Designing a minibinder for a Vitreoscilla sulfur transferase

The target is a TIGR01244 family sulfur transferase from Vitreoscilla, possibly a single domain of it, with this sequence: MNLALLVENLYVSNQLQSEEDVQKLADVGVKYLMCNRPDGEEAAQASFEQVTAWAHAHGIETTHLPVVMNQMNMEDVSQFAQWFAQHEGDVKGVYCRTGTRSSLLWALSQVDLGKVNAIEAITTVAQSGRNISGAAMMLQQLEPHTKEA

The starting minibinder has this sequence: SLRREFIFRVYVHLYYFELSFKEMREKGVSKEEARRRIEKMMREFMEFLEEGKRKFAEARRRGEI

A model of the two together, with the target as the first chain:
């Protein structure tokens, strides 16, 4: 398990494979957990339903926002932003296969909202142990622009 | 906007290519497996471009752009 604090109240993890993994999320105070991985990407992958059963046993609510990397769109970014804002102040967890899709969704959502710029988002994700520098152009495209006259 | 969403998706596909090439190199996949993955990625990208053409053509027909 590669669990890291990304920003205040948000943890990022790779695939959750056992109830012990979910217990570790509960131990750090996670109350809301989002899965960004479609079911069935790997044969041995614990399903979202299975992770939800473990999460409920530990008082954690779950949300499924599955993303196939090459099919990621602005609606995914918007739904992530909505979920993140909806649970402001609560400790949250997000996961996918490696945590990279989840980290990228966070980064895109915050850049789109003007809360951070692309470089800040990439740096923040890097400090948590994940590299999204290849998405720099994707992130920069969402930065707020000065209004034109 | 339709244009902004299209450009975003182009960058998504480009990033996905980069991630896929890196993974294939790191895992040392066979030349045959690499060809299959590249062909699939290119097919998916071409399908996305064709979908975009249809969406822009429809928007133009409706006077939305």
């Amino acid at each position: 398990m590669n669990l890291a604090l990304l920003v205040e109240n948000l943890y990022v993890s790779n695939q959750l494979q056992s109830e012990e993994d979910v217990q570790k999320l509960a131990d750090v105070g996670v109350k809301y957990l989002m899965c960004n991985r479609p079911d069935g990407e790997e044969a041995a992958q614990a399903s979202f339903e299975q992770v939800t059963a473990w999460a409920h046993a530990h008082g954690i609510e779950t949300t499924h926002l599955p993303v196939v990397m090459n099919q990621m769109n602005m609606e995914d970014v918007s739904q992530f932003a909505q979920w993140f804002a909806q649970h402001e102040g609560d400790v949250k967890g997000v996961y996918c296969r490696t945590g990279t899709r989840s980290s990228l969704l966070w980064a895109l959502s915050q850049v789109d909202l003007g809360k951070v710029n692309a470089i800040e988002a990439i740096t923040t994700v890097a400090q948590s142990g994940r590299n999204i520098s290849g998405a720099a152009m994707m992130l920069q495209q969402l930065e707020p622009h000065t209004k034109e006259a | 906007s339709l244009r902004r969403e299209f450009i975003f998706r182009v960058y998504v596909h480009l990033y996905y290519f980069e991630l896929s090439f890196k993974e294939m190199r790191e895992k040392g996949v066979s030349k045959e497996e690499a060809r299959r993955r590249i062909e699939k990625m290119m097919r998916e990208f071409m399908e996305f471009l064709e979908e975009g053409k249809r969406k822009f053509a429809e928007a133009r027909r409706r006077g939305e752009i």

All the structures and outcomes that follow are predictions from a model, and none has been checked by experiment.

What happens when R4K is made in the binder's first helix? The variant ranks about the same as the starting design, which remains the current lead. Arg4 forms a salt bridge with the target's Asp112 and a hydrogen bond from its own backbone to the target's Gln141. Lysine keeps the backbone bond, gives up the salt bridge and rests against the target's Lys147, so that salt bridge seems to count for little here.

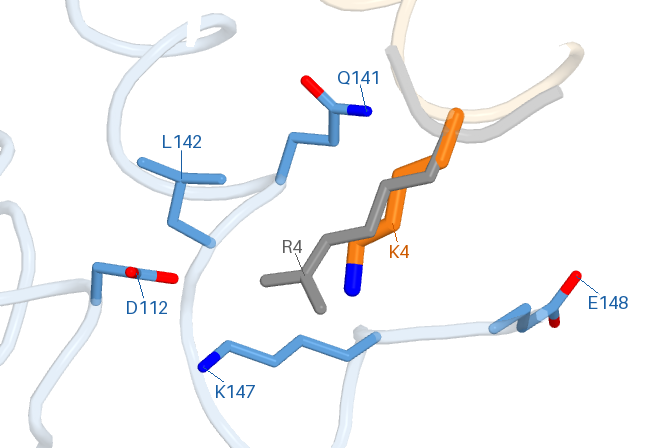
R4K near the target's Asp112, Gln141 and Lys147, with the old side chain in gray, the new one in orange and target residues in blue. Here and below, any dashes link polar atoms that lie close in one sampled model; the text counts only contacts that most of the models share.

How does Y15F, further along the same helix, fare? It comes out ahead in the prediction and becomes the current lead. Tyr15 lies among the target's Met69, Leu104, Gly134, Ala135 and Met138, and phenylalanine keeps these neighbors while adding Thr100 and Ile132. A hydroxyl is costly to bury without a partner, so removing it probably lets the ring settle into this mostly nonpolar pocket. Elsewhere, the backbone of the binder's Phe8 gains a hydrogen bond to the target's Gln141, and the binder's Glu23 forms a salt bridge with the target's Arg97.

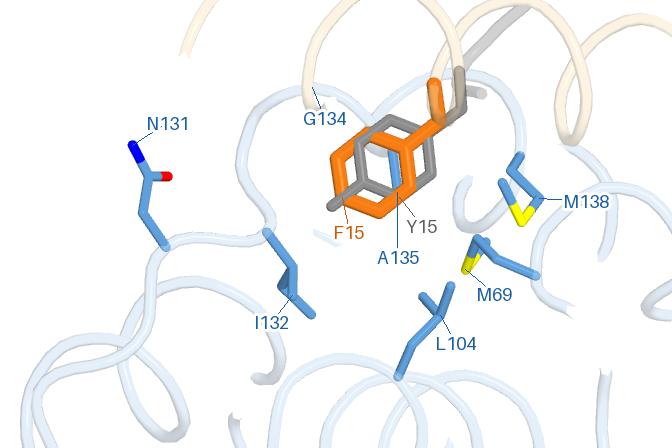
Y15F among the target's Met69, Leu104, Ile132, Ala135 and Met138.

What does R4K/E23D/E44Q do, with two substitutions in the first helix and one in the second? The prediction comes out about level, and none is kept. In the current lead, Arg4 hydrogen-bonds to the backbone of the target's Gln141 and Thr146, whereas lysine bonds to that of Lys147. The shorter Asp23 only grazes the target's Arg97, losing the salt bridge. Gln44 preserves the hydrogen bond that Glu44 makes to the target's Asn70, which suggests that this contact needs no charge.

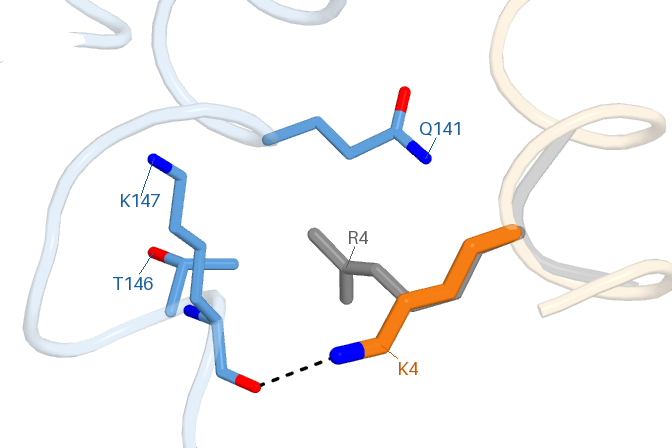
R4K beside the target's Gln141, Thr146 and Lys147.

And R4K by itself, now that the binder has Phe15? It ranks worse, so Arg4 stays. Lysine again trades arginine's bonds to the target's Gln141 and Thr146 backbone for one to Lys147. Arginine's broad guanidinium group may be better at bridging backbone carbonyls, but the same exchange occurred last round with no net cost, so these contacts alone do not explain the difference.

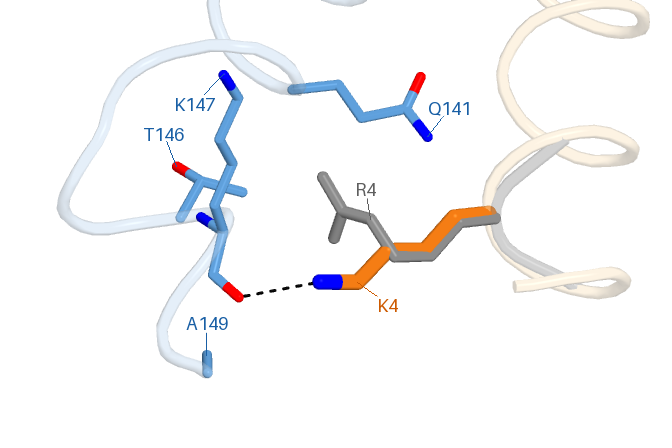
R4K with the target's Gln141, Thr146, Lys147 and Ala149.

Where does R4W/E18S/E23T, all in the first helix, leave the design? It falls far behind in the prediction and is dropped. The model cannot place this variant reliably, so only the old contacts offer clues. Tryptophan cannot reproduce Arg4's set of hydrogen bonds, threonine has no charge to pair with the target's Arg97, and Glu18 only brushed the target's Gly134. Serine and threonine also favor helices less than glutamate does. Any of these could contribute.

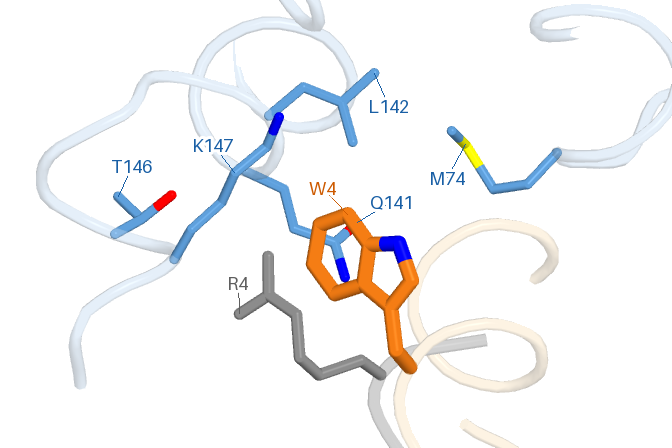
R4W, laid onto the earlier design's pose, near the target's Met74, Gln141, Leu142 and Thr146.

What is the effect of R9V/Y11E/E44D? The variant ranks far worse and is set aside, with no dependable bound structure. The binder's Arg9 runs along a target loop, touching Gln71 and Asn73 and bonding to the backbone of Asn70 and Met72, which valine's side chain cannot do. Tyr11 covers the target's Met137, Met138 and Gln141, a largely greasy surface likely to suit glutamate poorly. Asp44 may also be too short to reach Asn70. The blame cannot be divided among them.

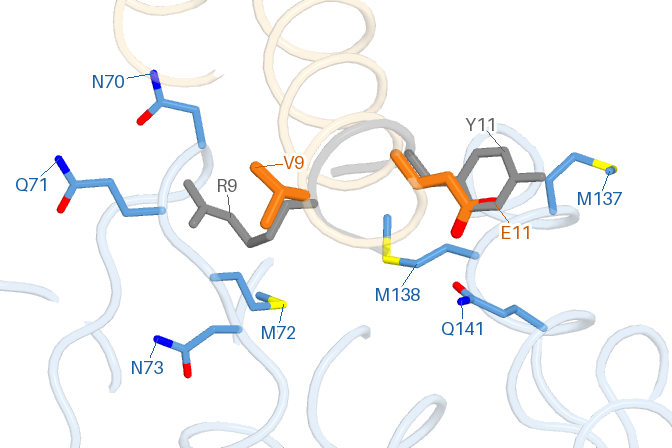
R9V and Y11E, laid onto the earlier design's pose, by the target's Asn70 to Asn73, Met137, Met138 and Gln141.

How does the first helix take R4D/I7L/F8R? This variant comes out far behind, its position on the target is uncertain, and the current lead stands. The binder's Phe8 sits against the target's Asn73, Met74, Leu108 and Met138, so arginine would bring a charge into mostly hydrophobic surroundings. Aspartate cannot donate the side-chain hydrogen bonds that Arg4 does. I7L looks the mildest change, since Ile7 hardly meets the target's Gln141, but this round isolates none of them.

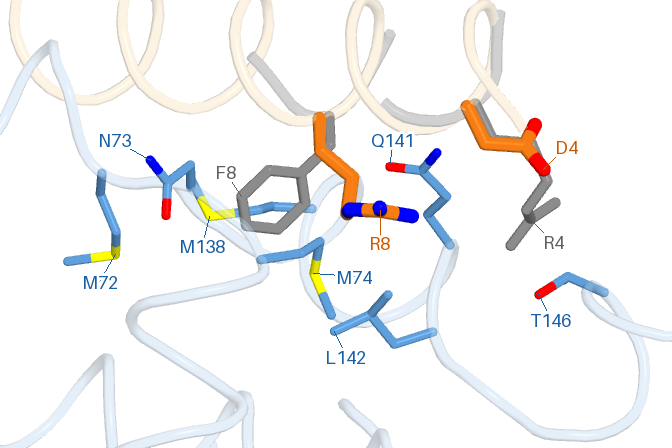
F8R and R4D, laid onto the earlier design's pose, near the target's Met74, Met138, Gln141 and Thr146.

What follows from reversing a charge with R25E? The ranking is essentially unchanged, and the substitution is not carried forward. Neither arginine nor glutamate at this first-helix position makes lasting contact with the target, which probably explains the indifference.

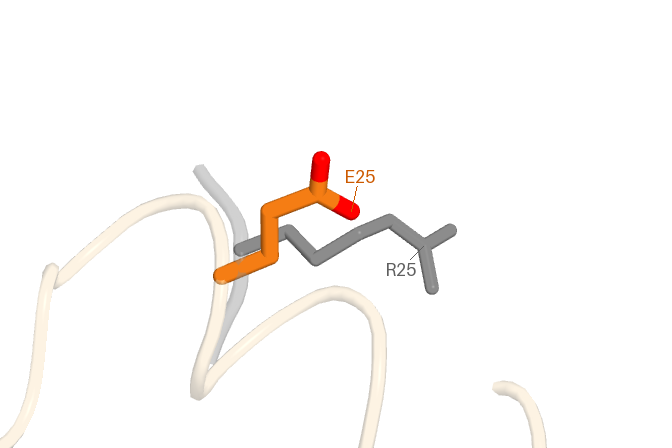
R25E, with no target residue close enough to be drawn.

What about adding a hydroxyl with F8Y? The design ranks far worse, so Phe8 is retained. No trustworthy placement emerges for the variant, but phenylalanine's old neighbors include the target's Met74, Leu108 and Met138. The hydroxyl would plausibly be stranded among them without a hydrogen-bonding partner. Because this substitution comes alone, it shows how sensitive position 8 is.

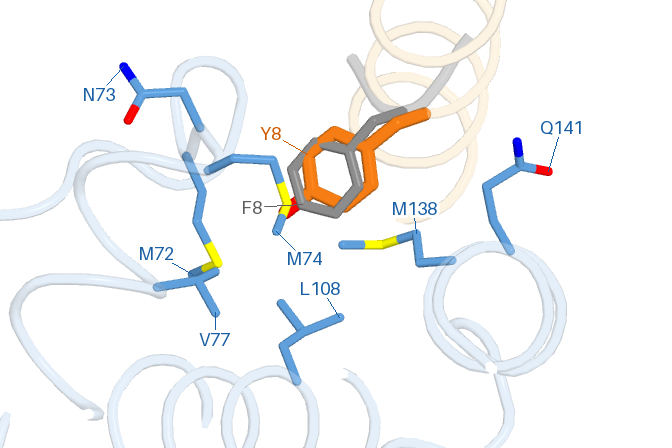
F8Y among the target's Asn73, Met74, Val77, Leu108 and Met138.

How does H13F/E23D/G52Y, spread over both helices, compare? It ranks better, and all three substitutions pass into the current lead. Phe13 loses histidine's hydrogen bond to the backbone of the target's Asn70 but still leans on that residue. Asp23 this time holds the salt bridge to Arg97. Position 52 makes no steady contact before or after, though replacing glycine may stiffen the second helix. In addition, the binder's Phe8 now lies against the target's Gln141, and its Leu19 reaches Thr100. The gain may come from a closer overall fit, and no one substitution can claim it.

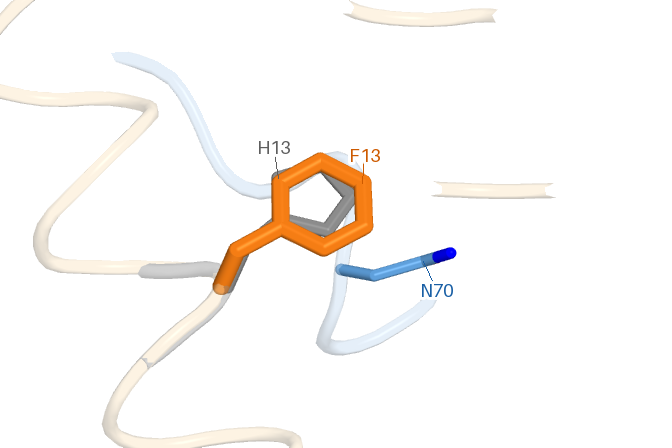
H13F next to the target's Asn70.

What does F15P do in the middle of the first helix? It lands far behind in the prediction and is discarded. Proline still touches the target's Met69, Gly134, Ala135 and Met138, but does not reach Thr100, Leu104 or Ile132 as phenylalanine does. The binder's Leu19 also loses Met69. A partly emptied pocket is a likely cause, compounded by proline's inability to donate the backbone hydrogen bond that a helix needs.

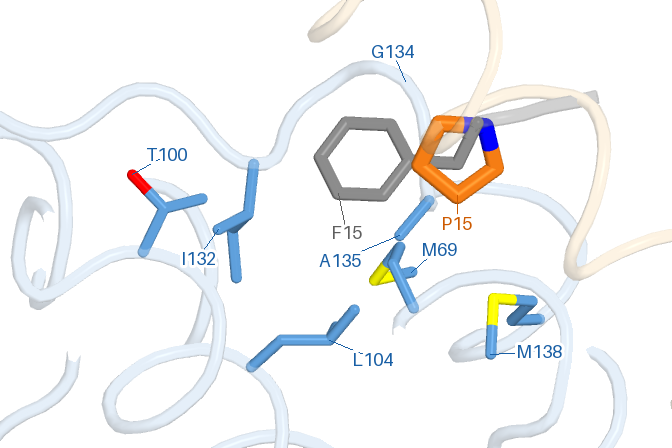
F15P with the target's Met69, Thr100, Leu104, Ile132 and Met138.

What comes of Y11G/F15V/K27F, all in the first helix? The variant ranks far worse, and the current lead is unchanged. Glycine gives up Tyr11's cover of the target's Met137, Met138 and Gln141, keeping only faint contact with Gly134 and Met138. Val15 retains just Met69, Gly134 and Ala135. The binder's Phe8 loses Gln141 and Leu142, although Arg4 and Ile7 settle against Gln141. K27F does remove a positive charge from beside the target's Arg97, but any benefit is presumably swamped by the loss of two aromatic side chains from the interface.

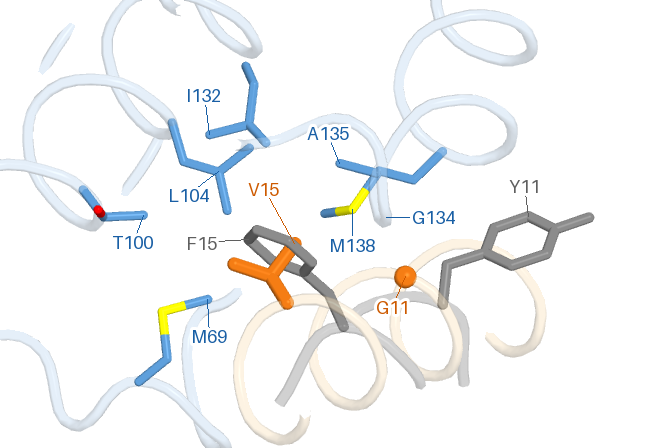
F15V and Y11G near the target's Met69, Leu104, Gly134, Ala135 and Met138.

How does a larger ring fare in F8W? It comes out behind in the prediction and is not adopted. Tryptophan stays against the target's Met74, Leu108, Met138 and Gln141, but loses Asn73, Leu142 and the backbone hydrogen bond to Gln141. The effect spreads along the binder: Arg9 parts from the target's Asn73, Val12 from Met72 and Phe15 from Met138. The bulkier ring seems to nudge the helix out of its seat.

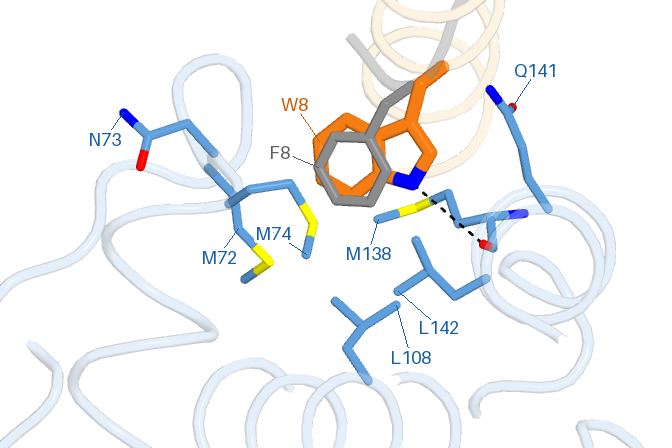
F8W among the target's Asn73, Met74, Leu108, Met138, Gln141 and Leu142.

What does F8Y do when made in the current lead, with its Phe13, Asp23 and Tyr52? Once more it ranks far worse, yields no reliable complex and is dropped. Phe8 here contacts the target's Leu142 as well as Met74, Leu108 and Met138. Since the larger tryptophan costs less than tyrosine, size alone is an unlikely explanation, and the polar group at the ring's tip is the better suspect.

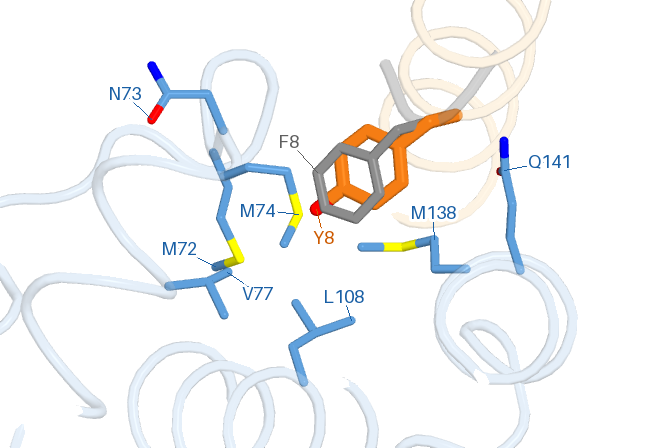
F8Y with the target's Met72, Met74, Val77, Leu108 and Met138.

What is the result of V12H, one helical turn further on? The prediction puts it far behind, and Val12 stays. Valine nestles between the target's Met69, Asn70 and Met72 on one side and Met138 on the other. Histidine is both larger and more polar, and probably fits this methionine-lined space badly, though the model offers no firm structure to confirm it.

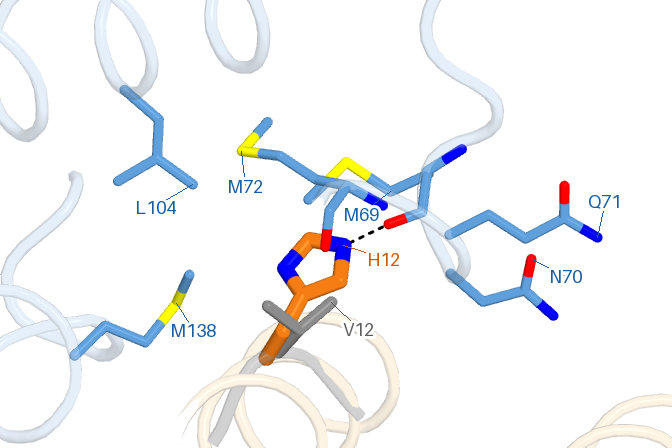
V12H between the target's Met69, Asn70, Met72 and Met138.

What happens if F15Y restores the original residue? The design ranks worse, so Phe15 is kept. Tyrosine gives up the target's Thr100 and Ile132, the very contacts phenylalanine gained earlier. The binder's Ile7 picks up Gln141, but Phe8 no longer rests on that residue, Leu19 leaves Thr100 and Asp23 loses its salt bridge to Arg97. Seeing the preference in both directions supports the idea that the hydroxyl keeps the ring from seating fully.

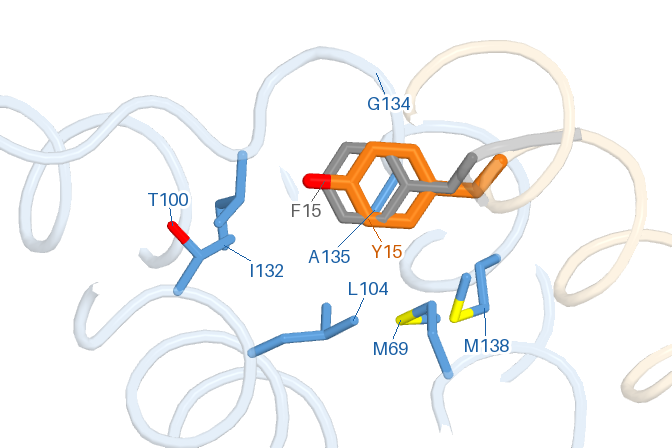
F15Y among the target's Met69, Thr100, Leu104, Ile132 and Met138.

How does R9K/V12R/F15L turn out? It comes out far behind and is not retained. Lys9 loses Arg9's steady hold on the target's loop. Arg12 takes over there, bonding to the backbone of Asn70, Gln71 and Met72, but loses Met69. Leu15 touches only Gly134, Ala135 and Met138, and the binder's Phe8 loses Asn73, Leu108 and Leu142. The new hydrogen bonds apparently cannot make up for so much lost hydrophobic contact, although the individual costs are unknown.

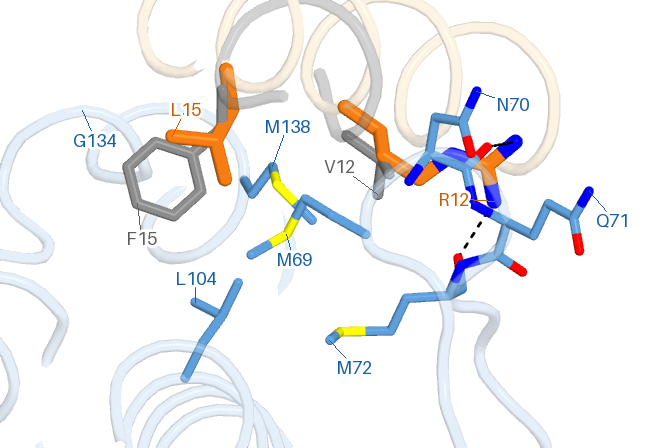
F15L and V12R near the target's Met69 to Met72, Leu104, Gly134 and Met138.

What does R9Q/Y16H/L19Y bring to the first helix? The variant ranks far worse, leaving the current lead in place. Gln9 bonds to the backbone of the target's Met72 but loses arginine's contacts with Asn70, Gln71 and Asn73. His16 keeps tyrosine's neighbors, Met69 and Asn70. Tyr19 keeps leucine's, Met69 and Thr100, and adds hydrogen bonds to Arg97 and Thr98. Meanwhile, the binder's Val12 slips away from Met69 and Met72. A looser grip on this loop may outweigh the added bonds, but no substitution can be singled out.

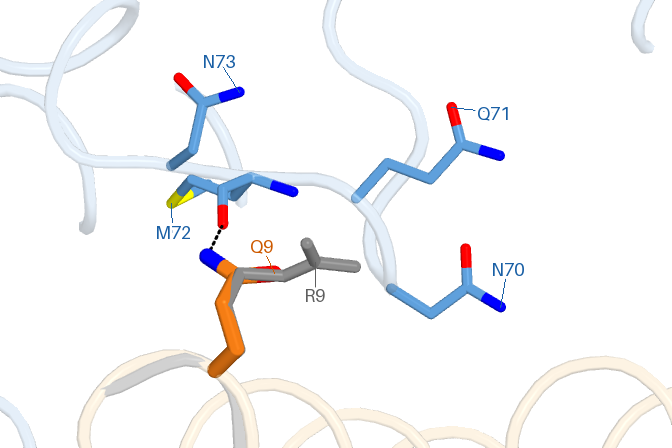
R9Q beside the target's Asn70, Gln71, Met72 and Asn73.

The best design overall carries H13F/Y15F/E23D/G52Y. It ranks far better than the start, and its interface is predicted with confidence. Its sequence is: SLRREFIFRVYVFLFYFELSFKDMREKGVSKEEARRRIEKMMREFMEFLEEYKRKFAEARRRGEI

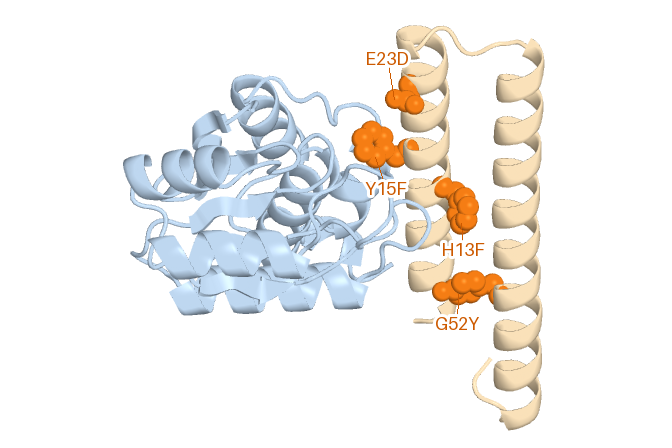
The whole final complex, with the target in pale blue, the binder in pale orange and the side chains that differ from the start as orange spheres.

For this target, the predictions favor a helix with a closely fitted hydrophobic face. Phenylalanine is preferred at binder position 8, against the target's Met74, Leu108, Met138 and Leu142, and at position 15, in the pocket formed by Met69, Thr100, Leu104, Ile132 and their neighbors. Between them, position 12 appears to need a small nonpolar side chain such as valine. The binder's Tyr11, Tyr16 and Leu19 extend this face, though they were changed only in combinations.

Around the edge, the favored design has Arg4 and Arg9 reaching the target's backbone, an acidic residue at position 23 facing the target's Arg97, and a hydrogen-bonding side chain at position 44 beside Asn70. Phe13 and Tyr52 belong to it too, with their separate contributions unresolved. The predictions argue against a ring hydroxyl at position 8 or 15, extra bulk at 8, a large polar residue at 12, proline or smaller side chains at 15, and trading hydrophobic contact for additional hydrogen bonds.